# Mutating a nanobody against a nucleotidyltransferase domain-containing protein

The target was a nucleotidyltransferase domain-containing protein from Alphaproteobacteria, possibly a single domain of it, and the binder was a nanobody. Every structure, and every gain, loss or lack of change described here, was computed rather than measured.

Target sequence: MPEPDLSLVREFKRRAEAALPGRIAKVVLYGSRARNDARPDSDWDVAVFVHGKPAAHEQDALSDIGFDLLMEVGEHIHPIALDTARAEEDSWFMETVRRDGRAA

Starting nanobody, numbered sequentially along the chain: EVQLVESGGGVVQPGGSLRLSCVASRITYRIEVAAWYRQTPGNQRDWLATIISPDDTLYADSVKGRFTVSRDNAKNTVYLQMNSLRPEDTALYYCRDQIEGYWGQGTLVTVSS

Modelled complex:
């Protein structure tokens, strides 16, 4: 299967790191865009692993960056802030992220 | 394809309460991680709340203390309990599955005297 184009997610990561200095551990594209089976109008699902428990203002900031990119390039980015401690948990969500994910 | 289906919207007076529900269109799709959003005409969809597990929820400051997200695994249903509603809460409310990215069509909440 062809590799997904990560240029949009890397720009998102750059802005996220600027908005939340020292907080971002890893940014992972998952879902249909990571699998390269997305429809043209499909969302970009992005797991944003932060150090420690995410705060509300951090999720808000990430969502605002997603909106900025929507306005600039027309692509819907839906970030979810996650404690990096969850990355290895035995759950369907984390298994999906590990299985399909592409680190930006 | 799976779709989410929201229900429970309606017209309510300021200070009132509503409970929104979200289910999957296919019985075999289990909703595990979900979020609620709302949108007014001409504006972006705003994130309101996320539920990752029964003990792991996060709320936008605009709704914290008034809204509660929960999940009933036996009914495969995600809820948004909305209390102390204000006219600015008038919006189309969407449920989103965060694992596969499925959306609902939205349910309208109108808060007016």
């Amino acid at each position: 299967m062809p590799e997904p184009d990560l240029s949009l997610v890397r720009e998102f990561k750059r802005r996220a790191e600027a908005a939340l200095p020292g907080r971002i551990a890893k940014v992972v594209l998952y879902g249909s865009r990571a699998r390269n089976d997305a429809r043209p109008d499909s969302d970009w699902d992005v797991a944003v692993f932060v150090h420690g428990k995410p705060a509300a203002h951090e999720q808000d900031a990430l969502s605002d960056i997603g909106f900025d990119l929507l306005m600039e390039v027309g692509e819907h980015i839906h970030p979810i802030a996650l404690d990096t401690a969850r990355a290895e948990e035995d759950s369907w969500f984390m298994e999906t992220v590990r299985r399909d994910g592409r680190a930006a | 394809e799976v779709q989410l289906v929201e229900s429970g919207g309606g017209v309510v007076q300021p200070g009132g309460s509503l409970r929104l529900s979200c289910v999957a269109s296919r019985i075999t799709y289990r909703i595990e991680v979900a979020a609620w959003y709302r949108q007014t005409p001409g504006n972006q969809r705003d994130w309101l709340a996320t539920i990752i597990s029964p003990d792991d929820t996060l709320y936008a400051d605009s709704v914290k203390g008034r809204f509660t997200v929960s999940r009933d695994n036996a009914k495969n249903t995600v809820y948004l309990q909305m209390n102390s509603l204000r006219p600015e809460d008038t919006a189309l409310y969407y449920c989103r599955d965060q694992i596969e990215g499925y959306w609902g069509q939205g349910t309208l909440v109108t808060v007016s005297s």

The nanobody's Tyr29, Glu32 and Val33 in CDR1 and Ile99 in CDR3 gathered around the target's aromatic Trp92 and Phe93. Its Arg96 formed salt bridges with target Asp43 and Asp45, Glu100 with Arg35, and Asp56 with Lys53 and Arg86. Its Trp47 and Leu58 lay against the target stretch from Ala55 to Asp60. This was the first working design, the best so far against which new mutations were compared.

## Design 1: G101K

G101K, in CDR3, was expected to reduce affinity. The binder's Gly101 had grazed target Asp43 and Asp45. Lysine might seem a natural partner for those acids, but the nanobody adopted a different pose, with Lys101 only brushing target Glu89 and Ser91. There may have been too little room for a long side chain.

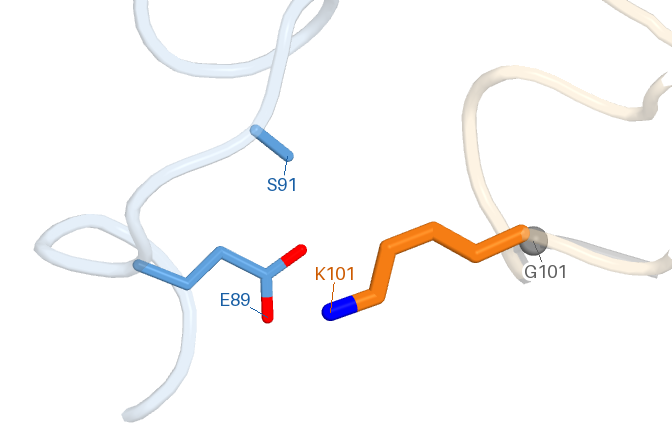
G101K near target Glu89 and Ser91, with the old binder overlaid on the new pose (old side chain gray, new orange, target residues blue). These views use one predicted model apiece and draw its polar contacts as dashes; some don't hold up in repeat predictions, and the text doesn't count them.

## Design 2: D56V, I99L, E100Y

Together, D56V, I99L and E100Y were expected to reduce affinity sharply. No reliable pose emerged. The binder lost the charges that had paired Asp56 with target Lys53 and Arg86, and Glu100 with target Arg35. That was a plausible cause, although position 99 was reshaped at the same time.

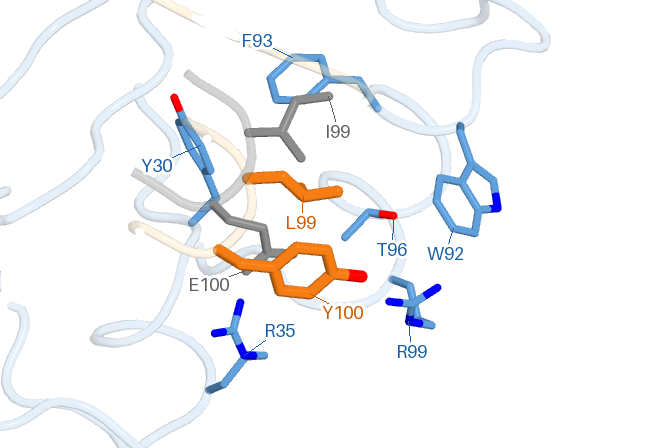
I99L and E100Y with target Arg35, Trp92, Phe93 and Thr96.

## Design 3: V33K, L58Y, R96K

A large drop in affinity was predicted for V33K, L58Y and R96K, and the binder could not be placed with confidence. Lysine put a charge where Val33 had touched target Phe93, and tyrosine added bulk where Leu58 had met target Ala55, Ala56 and Gln59. Lys96 stayed positive but lacked arginine's broad guanidinium group for engaging target Asp43 and Asp45. Any of these could have contributed.

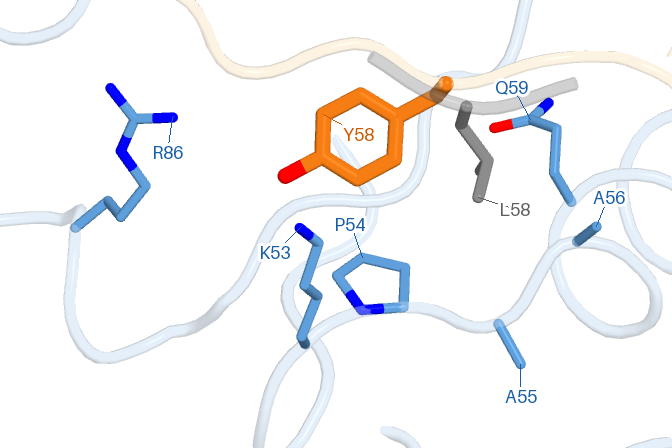
L58Y with target Pro54, Ala55, Ala56 and Gln59.

## Design 4: E32Q, I99L

The pair E32Q and I99L was expected to reduce affinity. The binder's Gln32 still rested on target Trp92, but Leu99 lost that ring while keeping Phe93 and Thr96. Leucine branches farther from the backbone than isoleucine and perhaps fitted less well, though the lost charge at 32 could also have mattered. A new salt bridge from binder Glu1 to target Arg39 did not make up the difference.

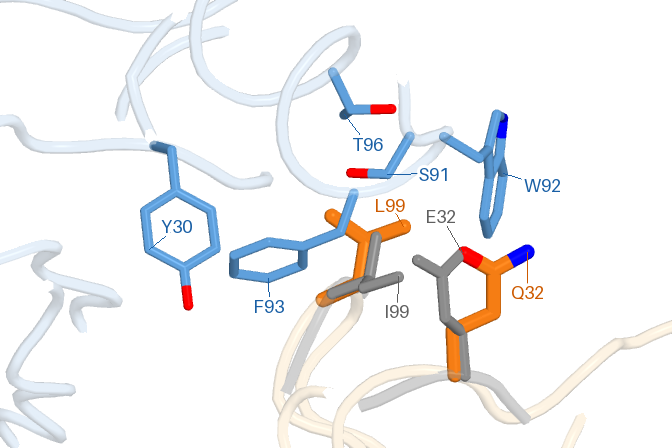
E32Q and I99L with target Trp92, Phe93 and Thr96.

## Design 5: R96I, G101R

With R96I and G101R, predicted affinity fell steeply, and no dependable pose was found. Isoleucine could not reproduce the salt bridges from binder Arg96 to target Asp43 and Asp45. Supplying an arginine at nearby position 101 was no rescue and may have added crowding.

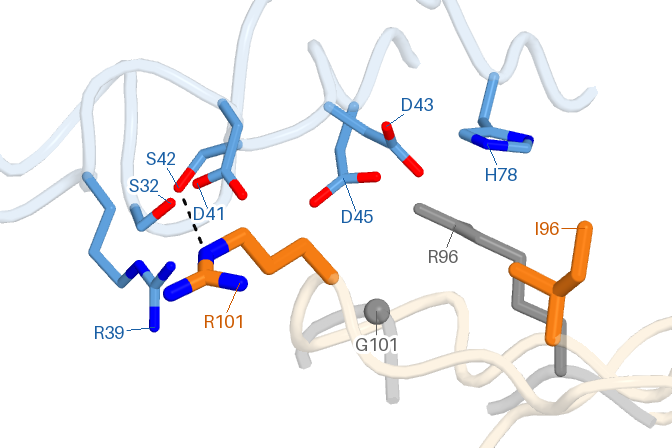
R96I and G101R with target Asp43, Asp45 and His78.

## Design 6: I52V, I99V

I52V and I99V were expected to enhance affinity. The binder's Val52 kept its contact with target Arg86 and added Leu82, while Val99 retained Trp92, Phe93 and Thr96. Binder Glu32 also gained hydrogen bonds to the backbone of target Trp92 and Phe93. Trimming a carbon from each side chain may have let the loops settle closer, though neither mutation was tested alone. Both entered the working design.

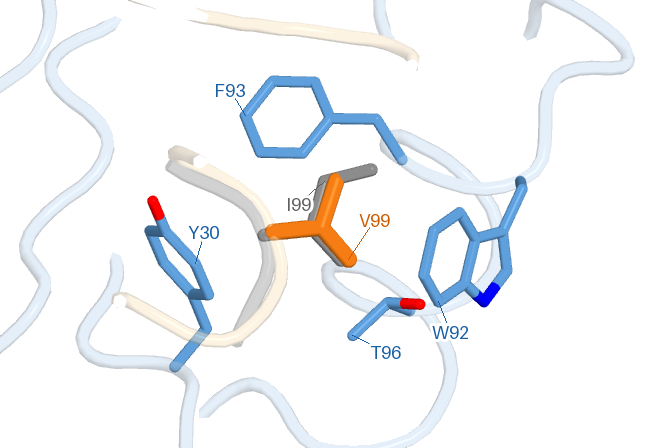
I99V with target Tyr30, Trp92, Phe93 and Thr96.

## Design 7: D56E

On its own, D56E in CDR2 was expected to reduce affinity. The binder's Asp56 had formed salt bridges with target Lys53 and Arg86 and packed against the latter. Glu56 kept only the Arg86 bridge. The charge was unchanged, so the extra length probably positioned it less well.

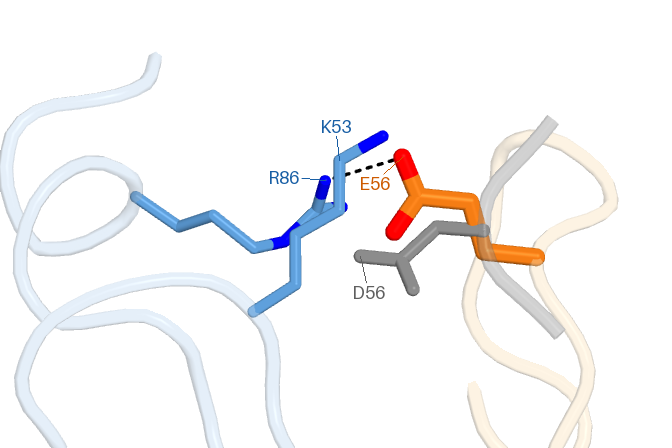
D56E with target Lys53 and Arg86.

## Design 8: E32I

The single mutation E32I was expected to reduce affinity greatly, and it left no trustworthy pose. An isoleucine side chain cannot make the hydrogen bonds that binder Glu32 had made to the backbone of target Trp92 and Phe93. Despite its aromatic neighbors, this position seemed to need a polar tip.

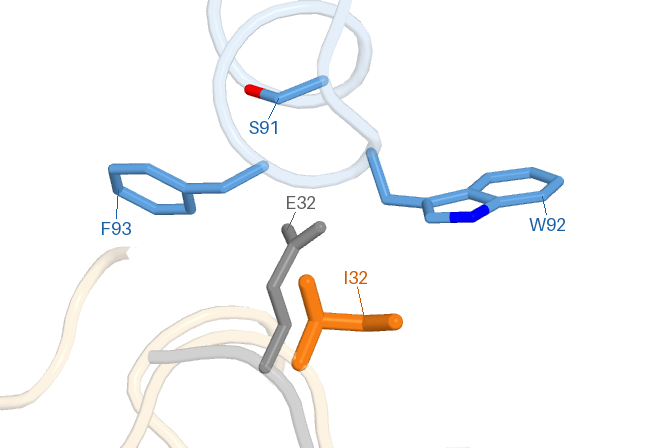
E32I with target Ser91, Trp92 and Phe93.

## Design 9: R30Y, D56E, Q98M

Combining R30Y, D56E and Q98M was expected to enhance affinity. The binder's new Tyr30, like Arg30, only skimmed target Trp92, and Glu56 paired and packed with target Arg86. Met98 kept the backbone hydrogen bond to the target's own Tyr30 and offered target Ile80 a more hydrophobic neighbor. Binder Thr50 now touched Ile80 too.

Because D56E alone had been unfavorable, the gain plausibly came from the other mutations or from the combination. All three were carried into the working design.

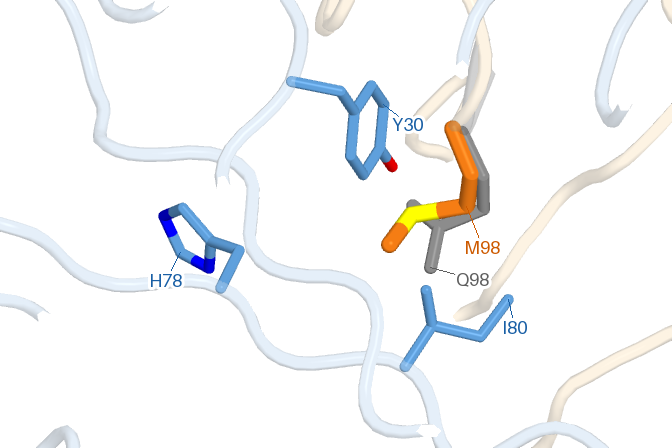
Q98M with target Tyr30, His78 and Ile80.

## Design 10: S53L, V99M

Affinity was expected to decline with S53L and V99M. Binder position 53 gained a backbone hydrogen bond to target Arg86, and Glu32 added packing on target Ser91 and Phe93. However, Met99 lost target Thr96, and binder Glu100 came off Trp92. Long, flexible methionine may have suited this spot less well than compact valine.

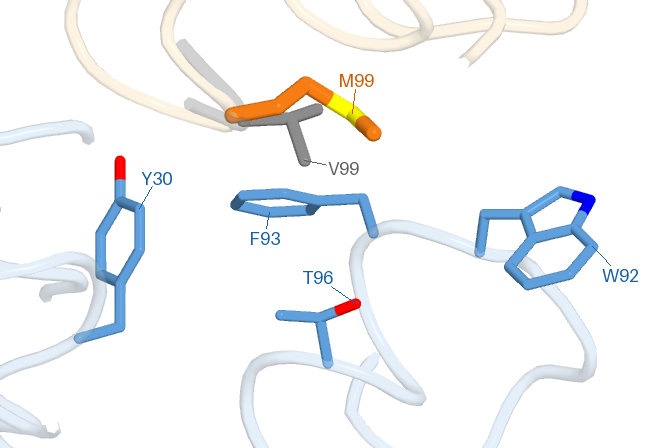
V99M with target Trp92, Phe93 and Thr96.

## Design 11: Y29D, E32Y, G101N

Y29D, E32Y and G101N were expected to reduce affinity by a wide margin. The binder's placement became uncertain. Asp29 replaced a ring that had rested on target Trp92, Tyr32 removed the carboxylate that had bound the target backbone, and Asn101 added a side chain near target Asp45. Their effects could not be separated.

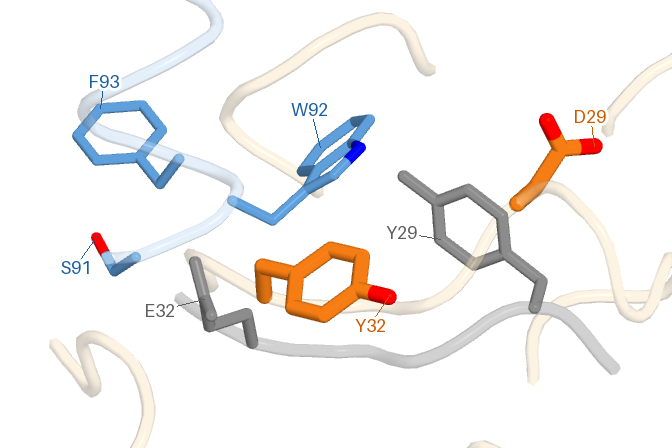
Y29D and E32Y with target Ser91, Trp92 and Phe93.

## Design 12: V52I, L58Y, E100D

For V52I, L58Y and E100D, the prediction was much weaker binding. The binder's Tyr58 kept target Pro54 but lost Ala55 and Ala56, and the shorter Asp100 hardly reached Trp92. Ile52 added target Ile80, and hydrogen bonds appeared from binder Glu32 to Ser91 and binder Tyr37 to His78. Yet binder Tyr29, Thr50 and Glu56 all lost packing, suggesting a disturbed fit across the interface.

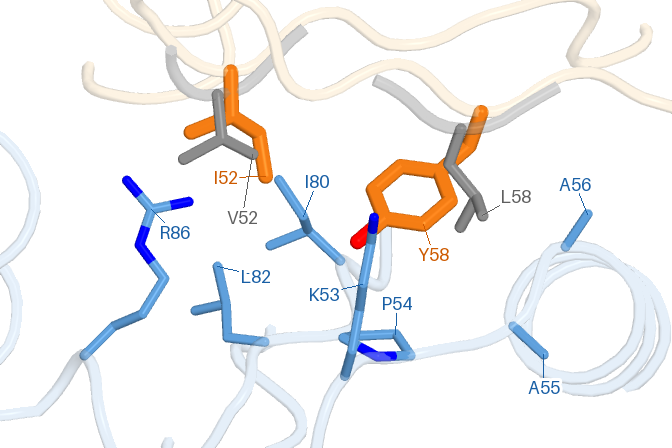
V52I and L58Y with target Pro54, Ala55, Ala56, Ile80 and Arg86.

## Design 13: M98Q, V99F

M98Q with V99F was expected to reduce affinity substantially. Both binder positions kept their partners, and Glu32 and Ser53 even gained contacts, so the contacts explained little of the drop. Binder Thr50 did lose target Ile80, and Glu100 lost Trp92. Glutamine had been accommodated at 98 earlier, making phenylalanine's bulk a suspect, but an unproven one.

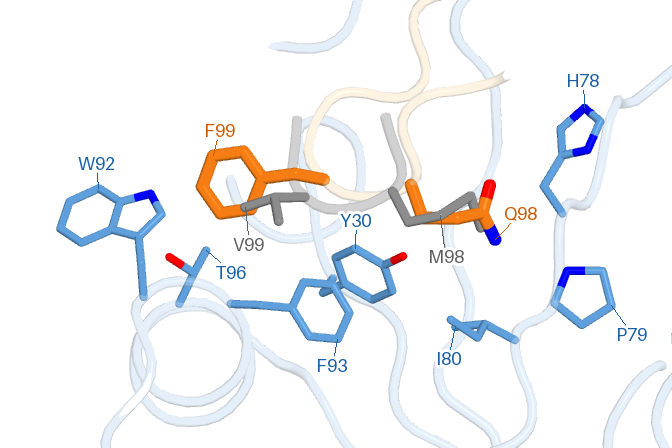
M98Q and V99F with target Tyr30, Ile80, Trp92, Phe93 and Thr96.

## Design 14: T50I

T50I, in CDR2, was expected to enhance affinity. The binder's Thr50 had touched target Ile80, whereas Ile50 reached Gln59 as well, and binder Trp47 gained a hydrogen bond to target Asp60. Exchanging a hydroxyl for a larger nonpolar branch probably filled the space beside Ile80 better. This mutation joined the working design.

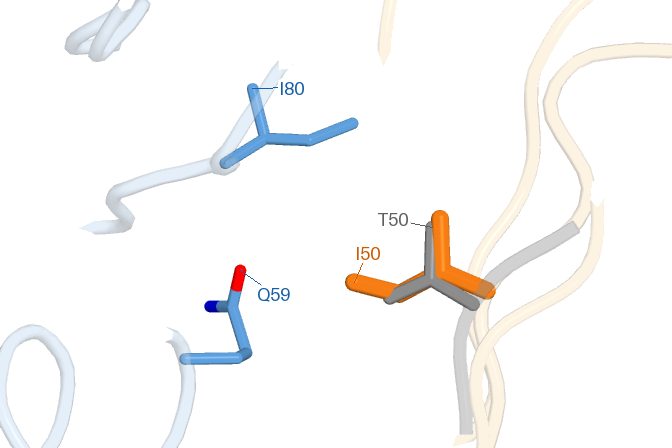
T50I with target Gln59 and Ile80.

## Design 15: E32L, S53W

A large loss of affinity was expected from E32L and S53W. The binder's Leu32 still lay on target Trp92 but gave up the hydrogen bonds to the target backbone, consistent with design 8. Trp53 made a backbone hydrogen bond to target Arg86, while binder Glu56 stopped packing on that arginine and Glu100 lost its salt bridge with target Arg35.

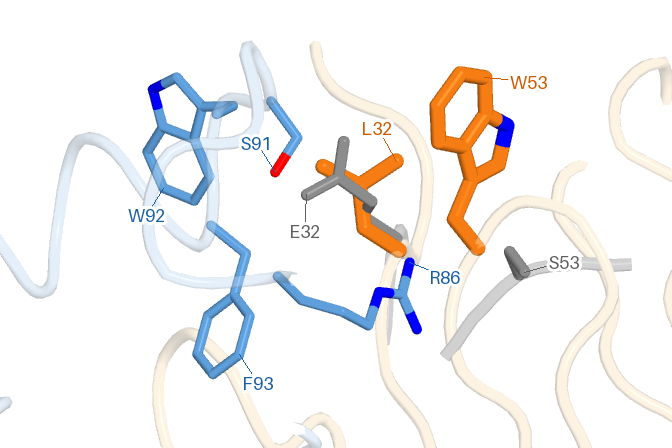
E32L and S53W with target Arg86, Trp92 and Phe93.

## Design 16: E32F, E100T

E32F and E100T were expected to reduce affinity severely, and no credible pose remained. Phenylalanine's side chain could not hydrogen-bond to the backbone of target Trp92 and Phe93, and threonine could not form a salt bridge with target Arg35. Both losses may have contributed.

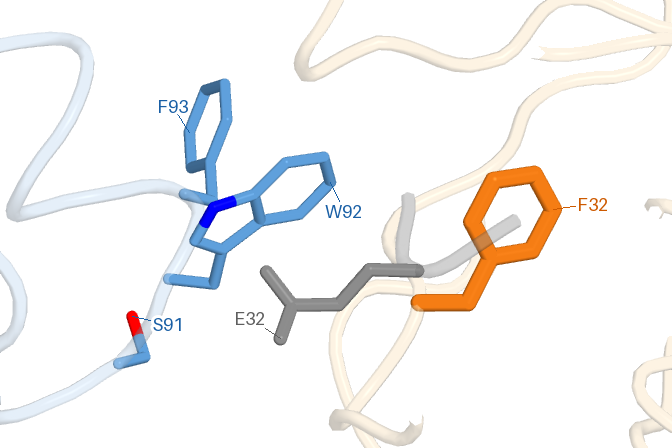
E32F with target Ser91, Trp92 and Phe93.

## What this target wants from a binder

Design 14 was the best overall, carrying R30Y, T50I, I52V, D56E, Q98M and I99V. Its interface was modelled with confidence, and its predicted affinity was far above that of the start.

Final nanobody: EVQLVESGGGVVQPGGSLRLSCVASRITYYIEVAAWYRQTPGNQRDWLAIIVSPDETLYADSVKGRFTVSRDNAKNTVYLQMNSLRPEDTALYYCRDMVEGYWGQGTLVTVSS

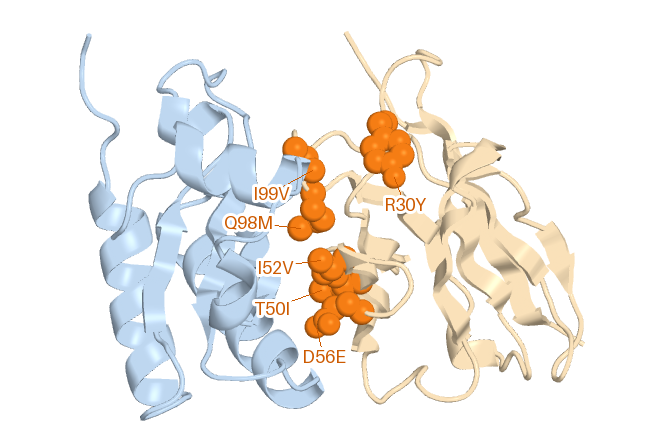
The final complex, with the target pale blue, the binder pale orange and the side chains changed from the start as orange spheres.

Around target Trp92 and Phe93, the predictions favored binder Tyr29, Val33 and a compact valine at 99, with Glu32 reaching the target backbone. Every design that replaced Glu32 fared worse, as did those with leucine, methionine or phenylalanine at 99, although only E32I was tested alone.

They also favored hydrophobic cover for target Ile80, most clearly from binder Ile50 and possibly from Met98. Binder Trp47 and Leu58 suited the target stretch from Pro54 to Asp60, and Trp103 met target Asp43 and His78. The favored charge pairs were binder Arg96 with target Asp43 and Asp45, Glu100 with Arg35, and an acid at 56 with Arg86.

The predictions argued against hydrophobic or aromatic residues at 32 and lysine in place of Gly101. More tentatively, since these changes came in combinations, they disfavored replacing Arg96 or Glu100 and adding bulk at 53, 58 or 99.